Edits to a minibinder against DNA-directed RNA polymerase subunit H

The target was DNA-directed RNA polymerase subunit H from the DPANN group.

Target sequence: MRGDMVEKKIDILKHVLVPKHQILSEKEKLQVLEEYNISPIQLPVIKSKDPIVKAMDAKIGDIIMILRKGPSGEYKYYRRVAD

Starting binder sequence: RKEELIEQALENVEEEYNDVIENPPKGFSEIQLFDAIFDSLLVFLLAEGPSDRVIEAVYEEYDERAEEEDPENALEVLKEIIRKVLEEVLQ

A model of the two together, with the target as the first chain:
């Protein structure tokens, strides 16, 4: 534990209780926006300071897919990295 | 230090709730909105470094209450979980 902050990025991303997070490619981003017929600003924000954003090395403007498991199966939701 | 963590957790949940309320995810159920705010709290707590027991206790309380609570009450439910669990576990 030294000159770099102990980044929780790897541990957080792999923690059993944390749902899978994935940065969408540019193609996937456009597909999601078209599928829901929305612009990026209509997605819920995840702050660039958020530990998960730091762990993924995501940038402002990235769209993150979160894969969650529920009683009826898996579902996805999306957040936009912003300030 | 315990009080500071609780205050920061409450601020995290309120900030996320406001972000979600301004731009609700399209095509998702109210439970998914609740989950989105809780996931942010869980990640915040993991980054702040309380023990796995604290994290598991928060998750267990959320899992029990999310099935019973109306998603429109998500902010107050999560604040109650924070106060109850963190005050008891961080003793």

All structures and outcomes here were predicted by computer, and none was tested experimentally.

The first variant combined Glu16→Asp in the binder's first helix with Ala36→Asp in its second, and predicted affinity fell. Glu16 had formed a salt bridge with target Arg79 while lying near target Asp50, and Ala36 had rested against target Tyr77. The variant could not be placed reliably on the target. A charge against the tyrosine ring may have been costly, but the edits were not separated.

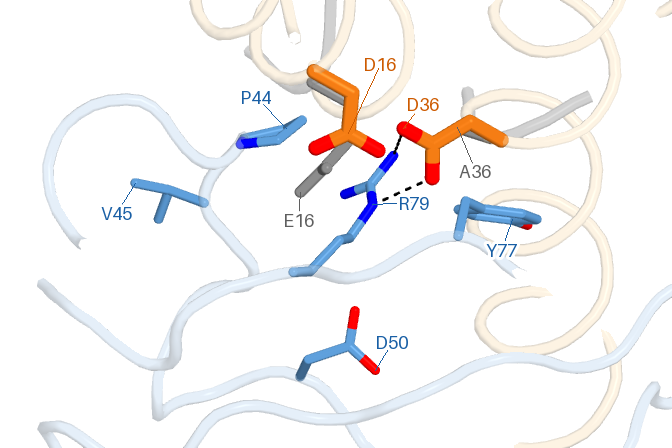
Glu16→Asp and Ala36→Asp near target Asp50, Tyr77 and Arg79, with old side chains gray, new ones orange and target residues blue. Dashes in these pictures mark polar contacts in a single prediction; the discussion ignores those that don't recur across predictions.

Asn23→Tyr, in the loop between those helices, and Leu42→Tyr, in the second helix, together gave a large predicted loss. Asn23 had touched target Gln42 and Leu43, and Leu42 had touched target Leu17 and Val18. No dependable binding arrangement emerged, perhaps because one or both rings were too bulky.

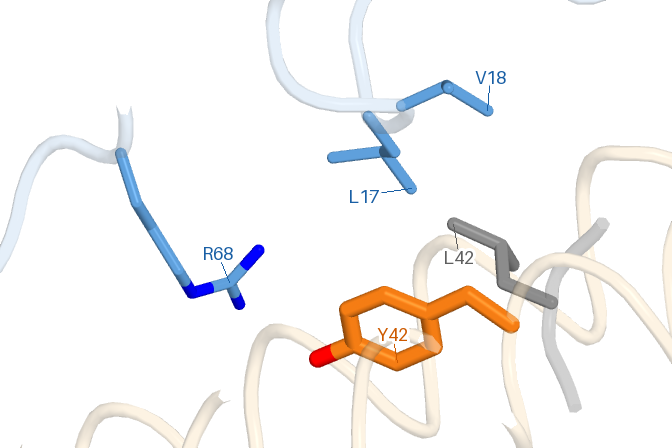
Leu42→Tyr with target Leu17, Val18 and Arg68.

Pro24→Gly in the loop left predicted affinity about the same. Proline had only grazed target Gln42, and glycine only grazed target Pro44, so little direct contact was at stake.

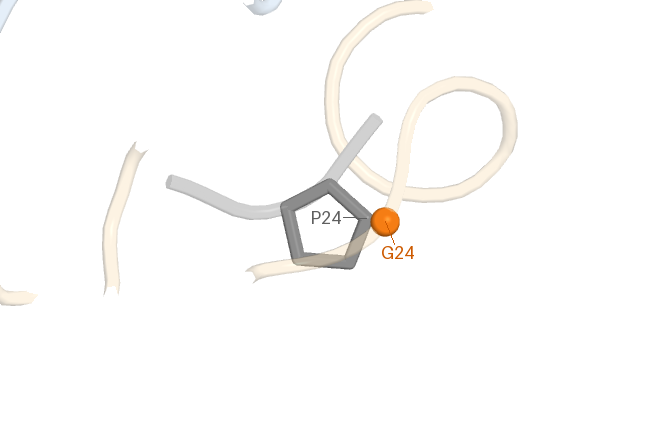
Pro24→Gly, with no target residue close enough to draw.

With Ala36→Ile and Leu46→Ile in the second helix, the prediction was again level with the starting design. Ile36 still met target Tyr77, while Ile46 kept target His15 and added target Ile12. Binder Leu42 lost target Val18, so the changes in packing may have offset each other.

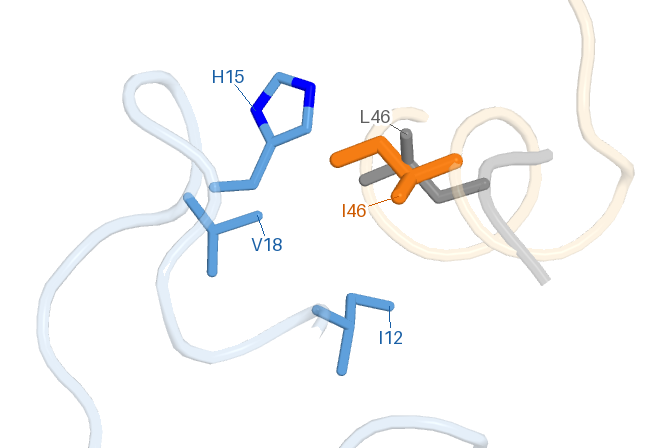
Leu46→Ile with target Ile12, His15 and Val18.

The predicted effect of the loop edit Phe28→Ile was neutral. The ring had lain against target Lys76 and Tyr77, whereas isoleucine scarcely reached Tyr77. The contacts did not explain why this cost so little.

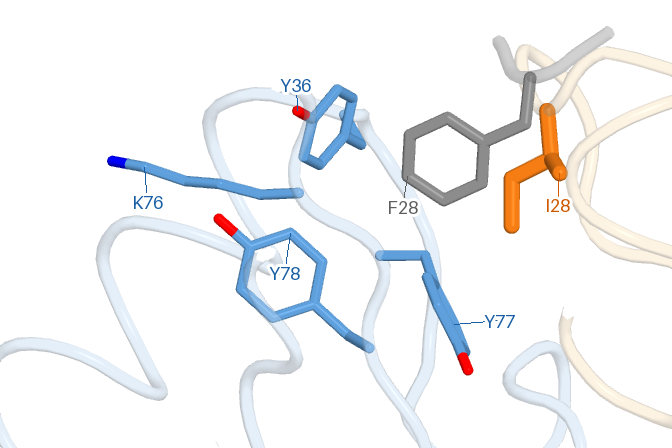
Phe28→Ile with target Tyr36, Lys76, Tyr77 and Tyr78.

Glu16→Asn in the first helix produced a large predicted gain. The salt bridge to target Arg79 became a hydrogen bond, and the binder no longer held a negative charge here beside target Asp50. A neutral amide probably satisfied the arginine without repelling the aspartate. Binder Asp19, Val20 and Ser40 also gained contacts with target Val45, Pro44 and Arg79, respectively, although binder Leu42 lost target Val18. This variant replaced the start as the best design so far.

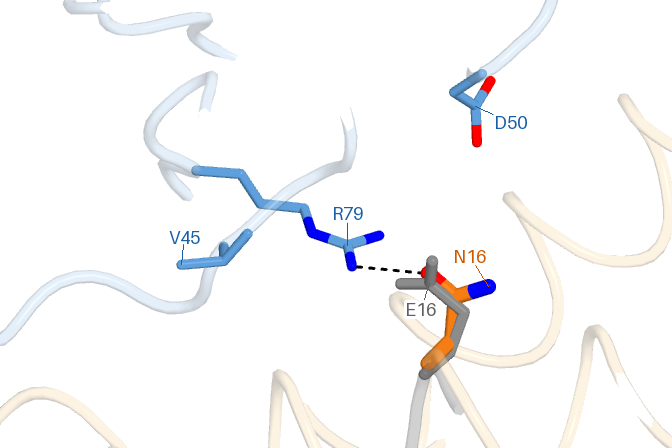
Glu16→Asn with target Val45, Asp50 and Arg79.

Ala36→Gly with Phe38→Tyr, both in the second helix, came out far behind that design in the prediction. Glycine gave up alanine's packing against target Tyr77, while either ring at position 38 only brushed target Arg68. The salt bridge from binder Asp19 to target Lys47 also disappeared. Glycine may have loosened the helix, though its share of the loss was not isolated.

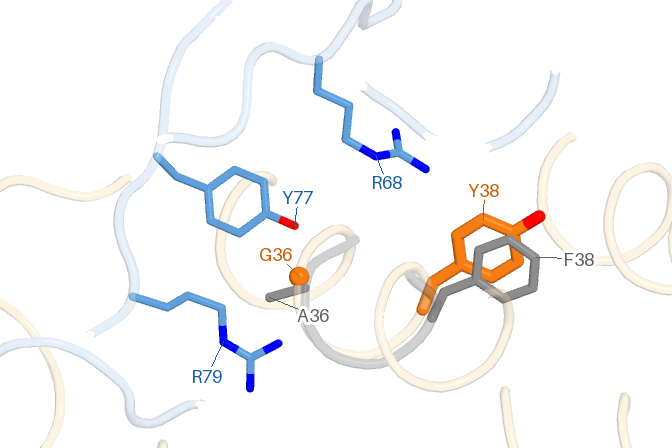
Ala36→Gly and Phe38→Tyr with target Arg68, Tyr77 and Arg79.

Predicted affinity decreased with Val20→Gln in the first helix. Glutamine still touched target Pro44, but neighbouring binder Asp19 lost its packing against target Val45. A polar amide probably suited this nonpolar patch less well than valine.

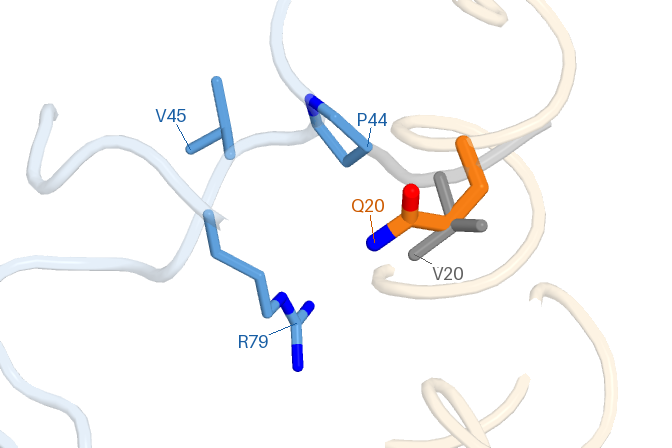
Val20→Gln with target Pro44, Val45 and Arg79.

Asp35→Glu in the second helix increased predicted affinity. Both side chains lay against target Arg68 and hydrogen-bonded to target Tyr75. Glutamate gave up the Arg68 salt bridge and the Tyr75 packing in this structure, but added a hydrogen bond to target Ser72, plausibly through its longer reach. The binder's loop also gained contacts through Asn23 and Pro25, while binder Asp39 lost a hydrogen bond to target Tyr77. The edit joined Asn16 in the best design so far.

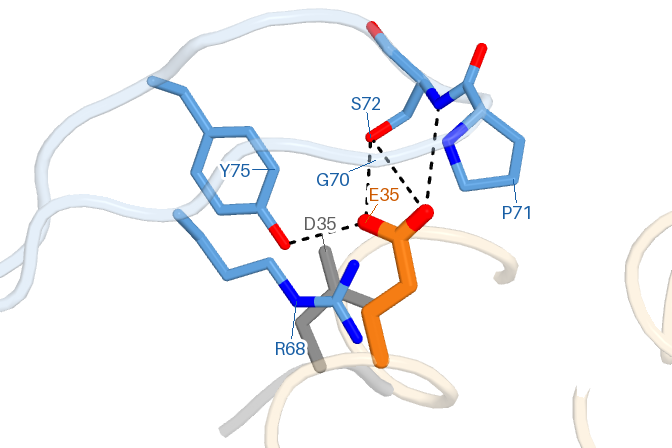
Asp35→Glu with target Arg68, Pro71, Ser72 and Tyr75.

Asp63→Glu in the third helix made no appreciable difference to the prediction. Neither side chain had a lasting contact with the target, and the charge was unchanged.

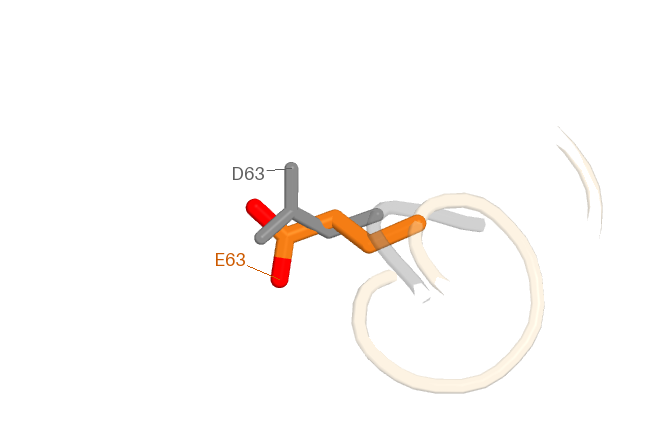
Asp63→Glu, with no target residue near enough to show.

With Pro25→Met in the loop, predicted affinity fell sharply. Methionine kept proline's contacts with target Pro44 and Tyr77 and added target Tyr36 and Tyr78, but binder Asn23 came away from target Leu43 and Pro44. The loop shape set by proline may have mattered more than the extra packing.

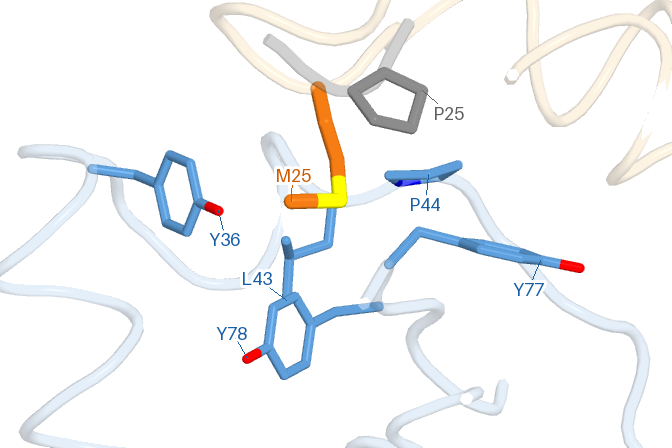
Pro25→Met with target Tyr36, Pro44, Tyr77 and Tyr78.

Pairing Glu11→Lys in the first helix with Asn23→Ser in the loop had a strongly negative predicted effect. Position 11 made no steady contact in either form. Ser23 kept the hydrogen bond to the backbone of target Ile41 and the packing against target Gln42 and Leu43, but missed target Pro44. Binder Glu15 and Pro25 also lost packing. The shorter side chain, the charge reversal or both could have been responsible.

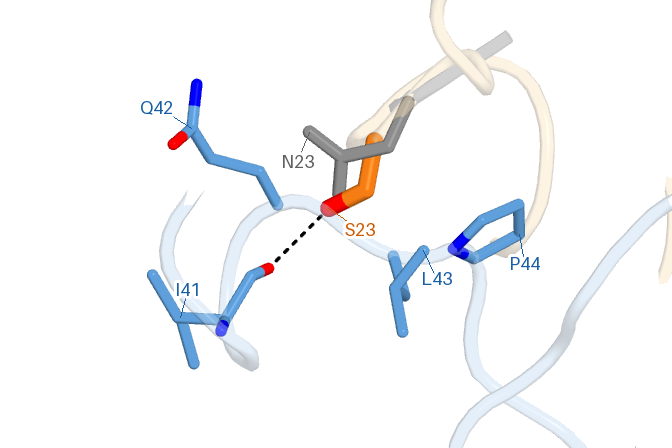
Asn23→Ser with target Ile41, Gln42, Leu43 and Pro44.

Pro24→Gly, now made in the design carrying Asn16 and Glu35, gave a large predicted loss. Proline had no stable target contact and glycine made only glancing ones, yet binder Asn23 lost its packing against target Gln42, Leu43 and Pro44. Since the same edit had been neutral earlier, proline's rigidity may have become important once the loop sat more closely on the target.

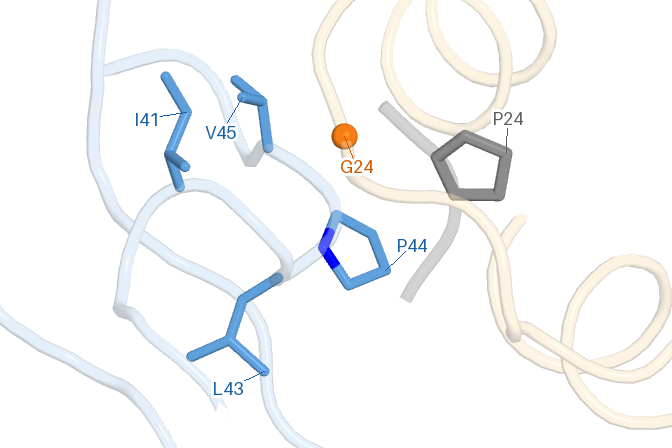
Pro24→Gly with target Ile41, Leu43, Pro44 and Val45, the old binder laid onto the new pose.

Val20→Ile in the first helix and Val43→Ile in the second together came out ahead in the prediction. Position 20 shifted from target Pro44 to target Arg79. Ile43 stayed against target Ile12, Val18 and Ile52 but left target Pro51. Slightly larger nonpolar side chains may have filled these sites better, though neither edit could be credited alone. Both were carried into the best design so far.

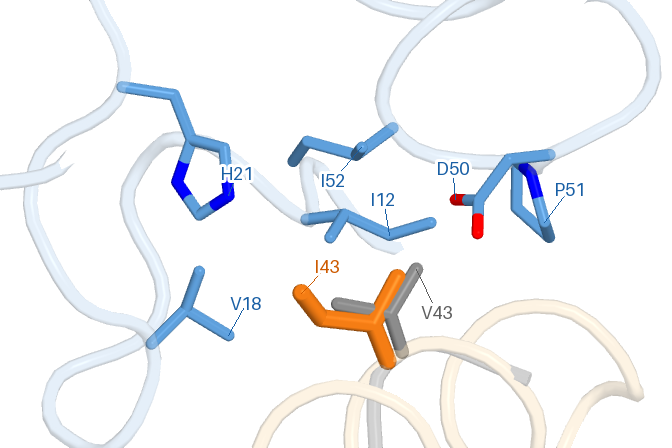
Val43→Ile with target Ile12, Val18, Pro51 and Ile52.

Predicted affinity decreased steeply after Phe38→Leu in the second helix. The ring had only skimmed target Arg68, and leucine made no steady contact. Elsewhere, binder Lys26 lost target Tyr36 and binder Ile43 gained target Pro51. These small shifts did not account for the result; the ring may have supported the binder's own fold.

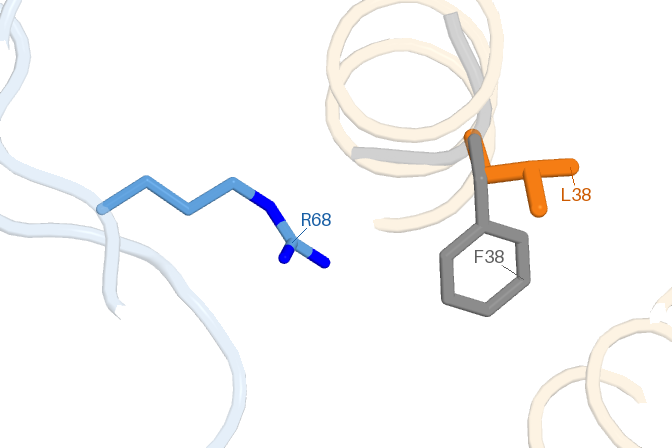
Phe38→Leu with target Arg68.

Leu42→Thr in the second helix brought a predicted loss. Leucine had packed against target Leu17, which threonine hardly reached. A shorter, more polar side chain probably covered that hydrophobic residue less well.

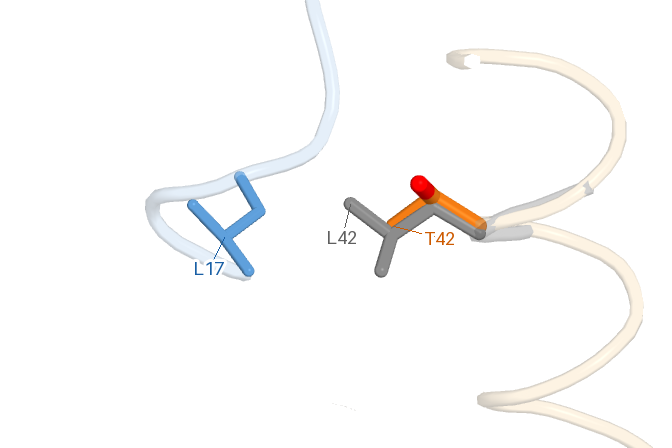
Leu42→Thr with target Leu17.

A variant with Ala36→Gly in the second helix and Tyr59→His in the third finished far behind in the prediction. Histidine kept tyrosine's contact with target Leu17, while glycine again had only a faint hold on target Tyr77. Binder Ile20 and Asn23 lost packing too. Both Gly36 variants fared badly, which cast suspicion on glycine, but each carried another edit.

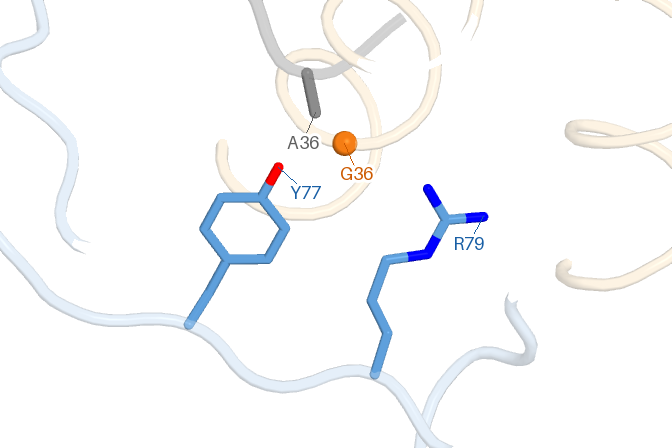
Ala36→Gly with target Tyr77 and Arg79.

For Pro24→Gly in the loop with Leu41→Val in the second helix, the predicted effect was strongly negative. Neither original residue had steadily touched the target. Val41 did not either, Gly24 just brushed target Pro44, and binder Pro25 lost target Tyr77. A looser loop was again plausible, although valine could also have weakened the helix.

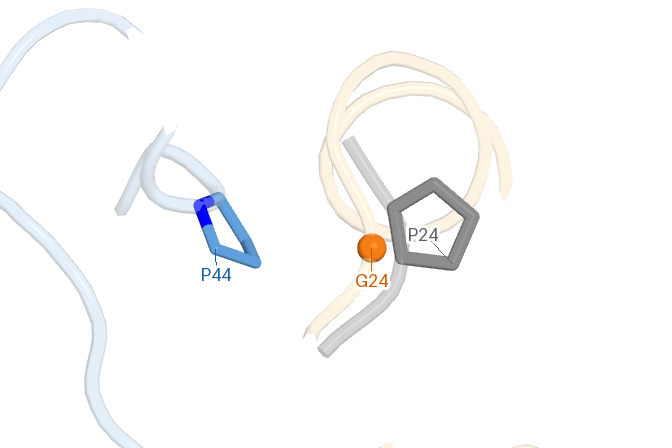
Pro24→Gly with target Pro44.

Ser40→Ala in the second helix with Asp63→Glu in the third left predicted affinity essentially unchanged, and neither was kept. Alanine removed a hydrogen bond to target Arg79, position 63 stayed off the interface, and binder Lys26 lost target Tyr36. The serine's bond seemed dispensable, perhaps because binder Asn16 also engaged that arginine.

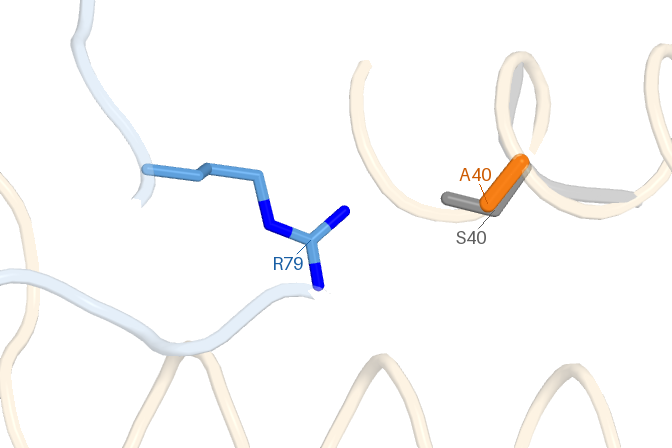
Ser40→Ala with target Arg79.

The best design overall carried Glu16→Asn, Val20→Ile, Asp35→Glu and Val43→Ile. It came out far ahead of the start in the prediction, with a confidently modelled interface.

Final binder sequence: RKEELIEQALENVEENYNDIIENPPKGFSEIQLFEAIFDSLLIFLLAEGPSDRVIEAVYEEYDERAEEEDPENALEVLKEIIRKVLEEVLQ

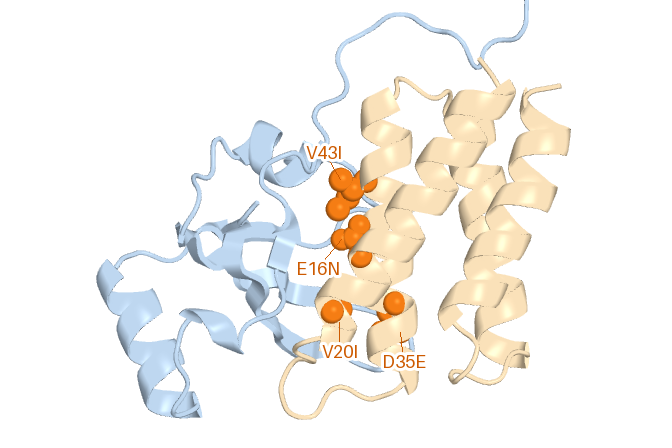
The whole final complex, with the target pale blue, the binder pale orange and the side chains that differ from the start as orange spheres.

The predictions favored a neutral hydrogen-bonding side chain at binder position 16, facing the opposite charges of target Asp50 and Arg79; asparagine there gave the clearest gain. Acidic residues sat at the other basic sites. Binder Glu15 and Asp19 paired with target Lys47, and Glu15 also with target Lys49. In the final complex, binder Glu35 and Asp39 both formed salt bridges with target Arg68, and the longer acid at 35 also reached target Ser72.

Nonpolar packing carried much of the rest. The predictions favored isoleucines at binder positions 20 and 43, tested as a pair, and leucine at 42 against target Leu17. Alanine at binder position 36 covered target Tyr77, with isoleucine tolerated in a paired edit. They also favored keeping the binder's Asn23, Pro24 and Pro25 loop and its Phe38, even though Pro24 and Phe38 made little target contact. The changes to avoid, by these predictions, were an acid at 16, glutamine at 20, threonine at 42 and replacement of the prolines in a closely seated loop, and less certainly glycine or aspartate at 36.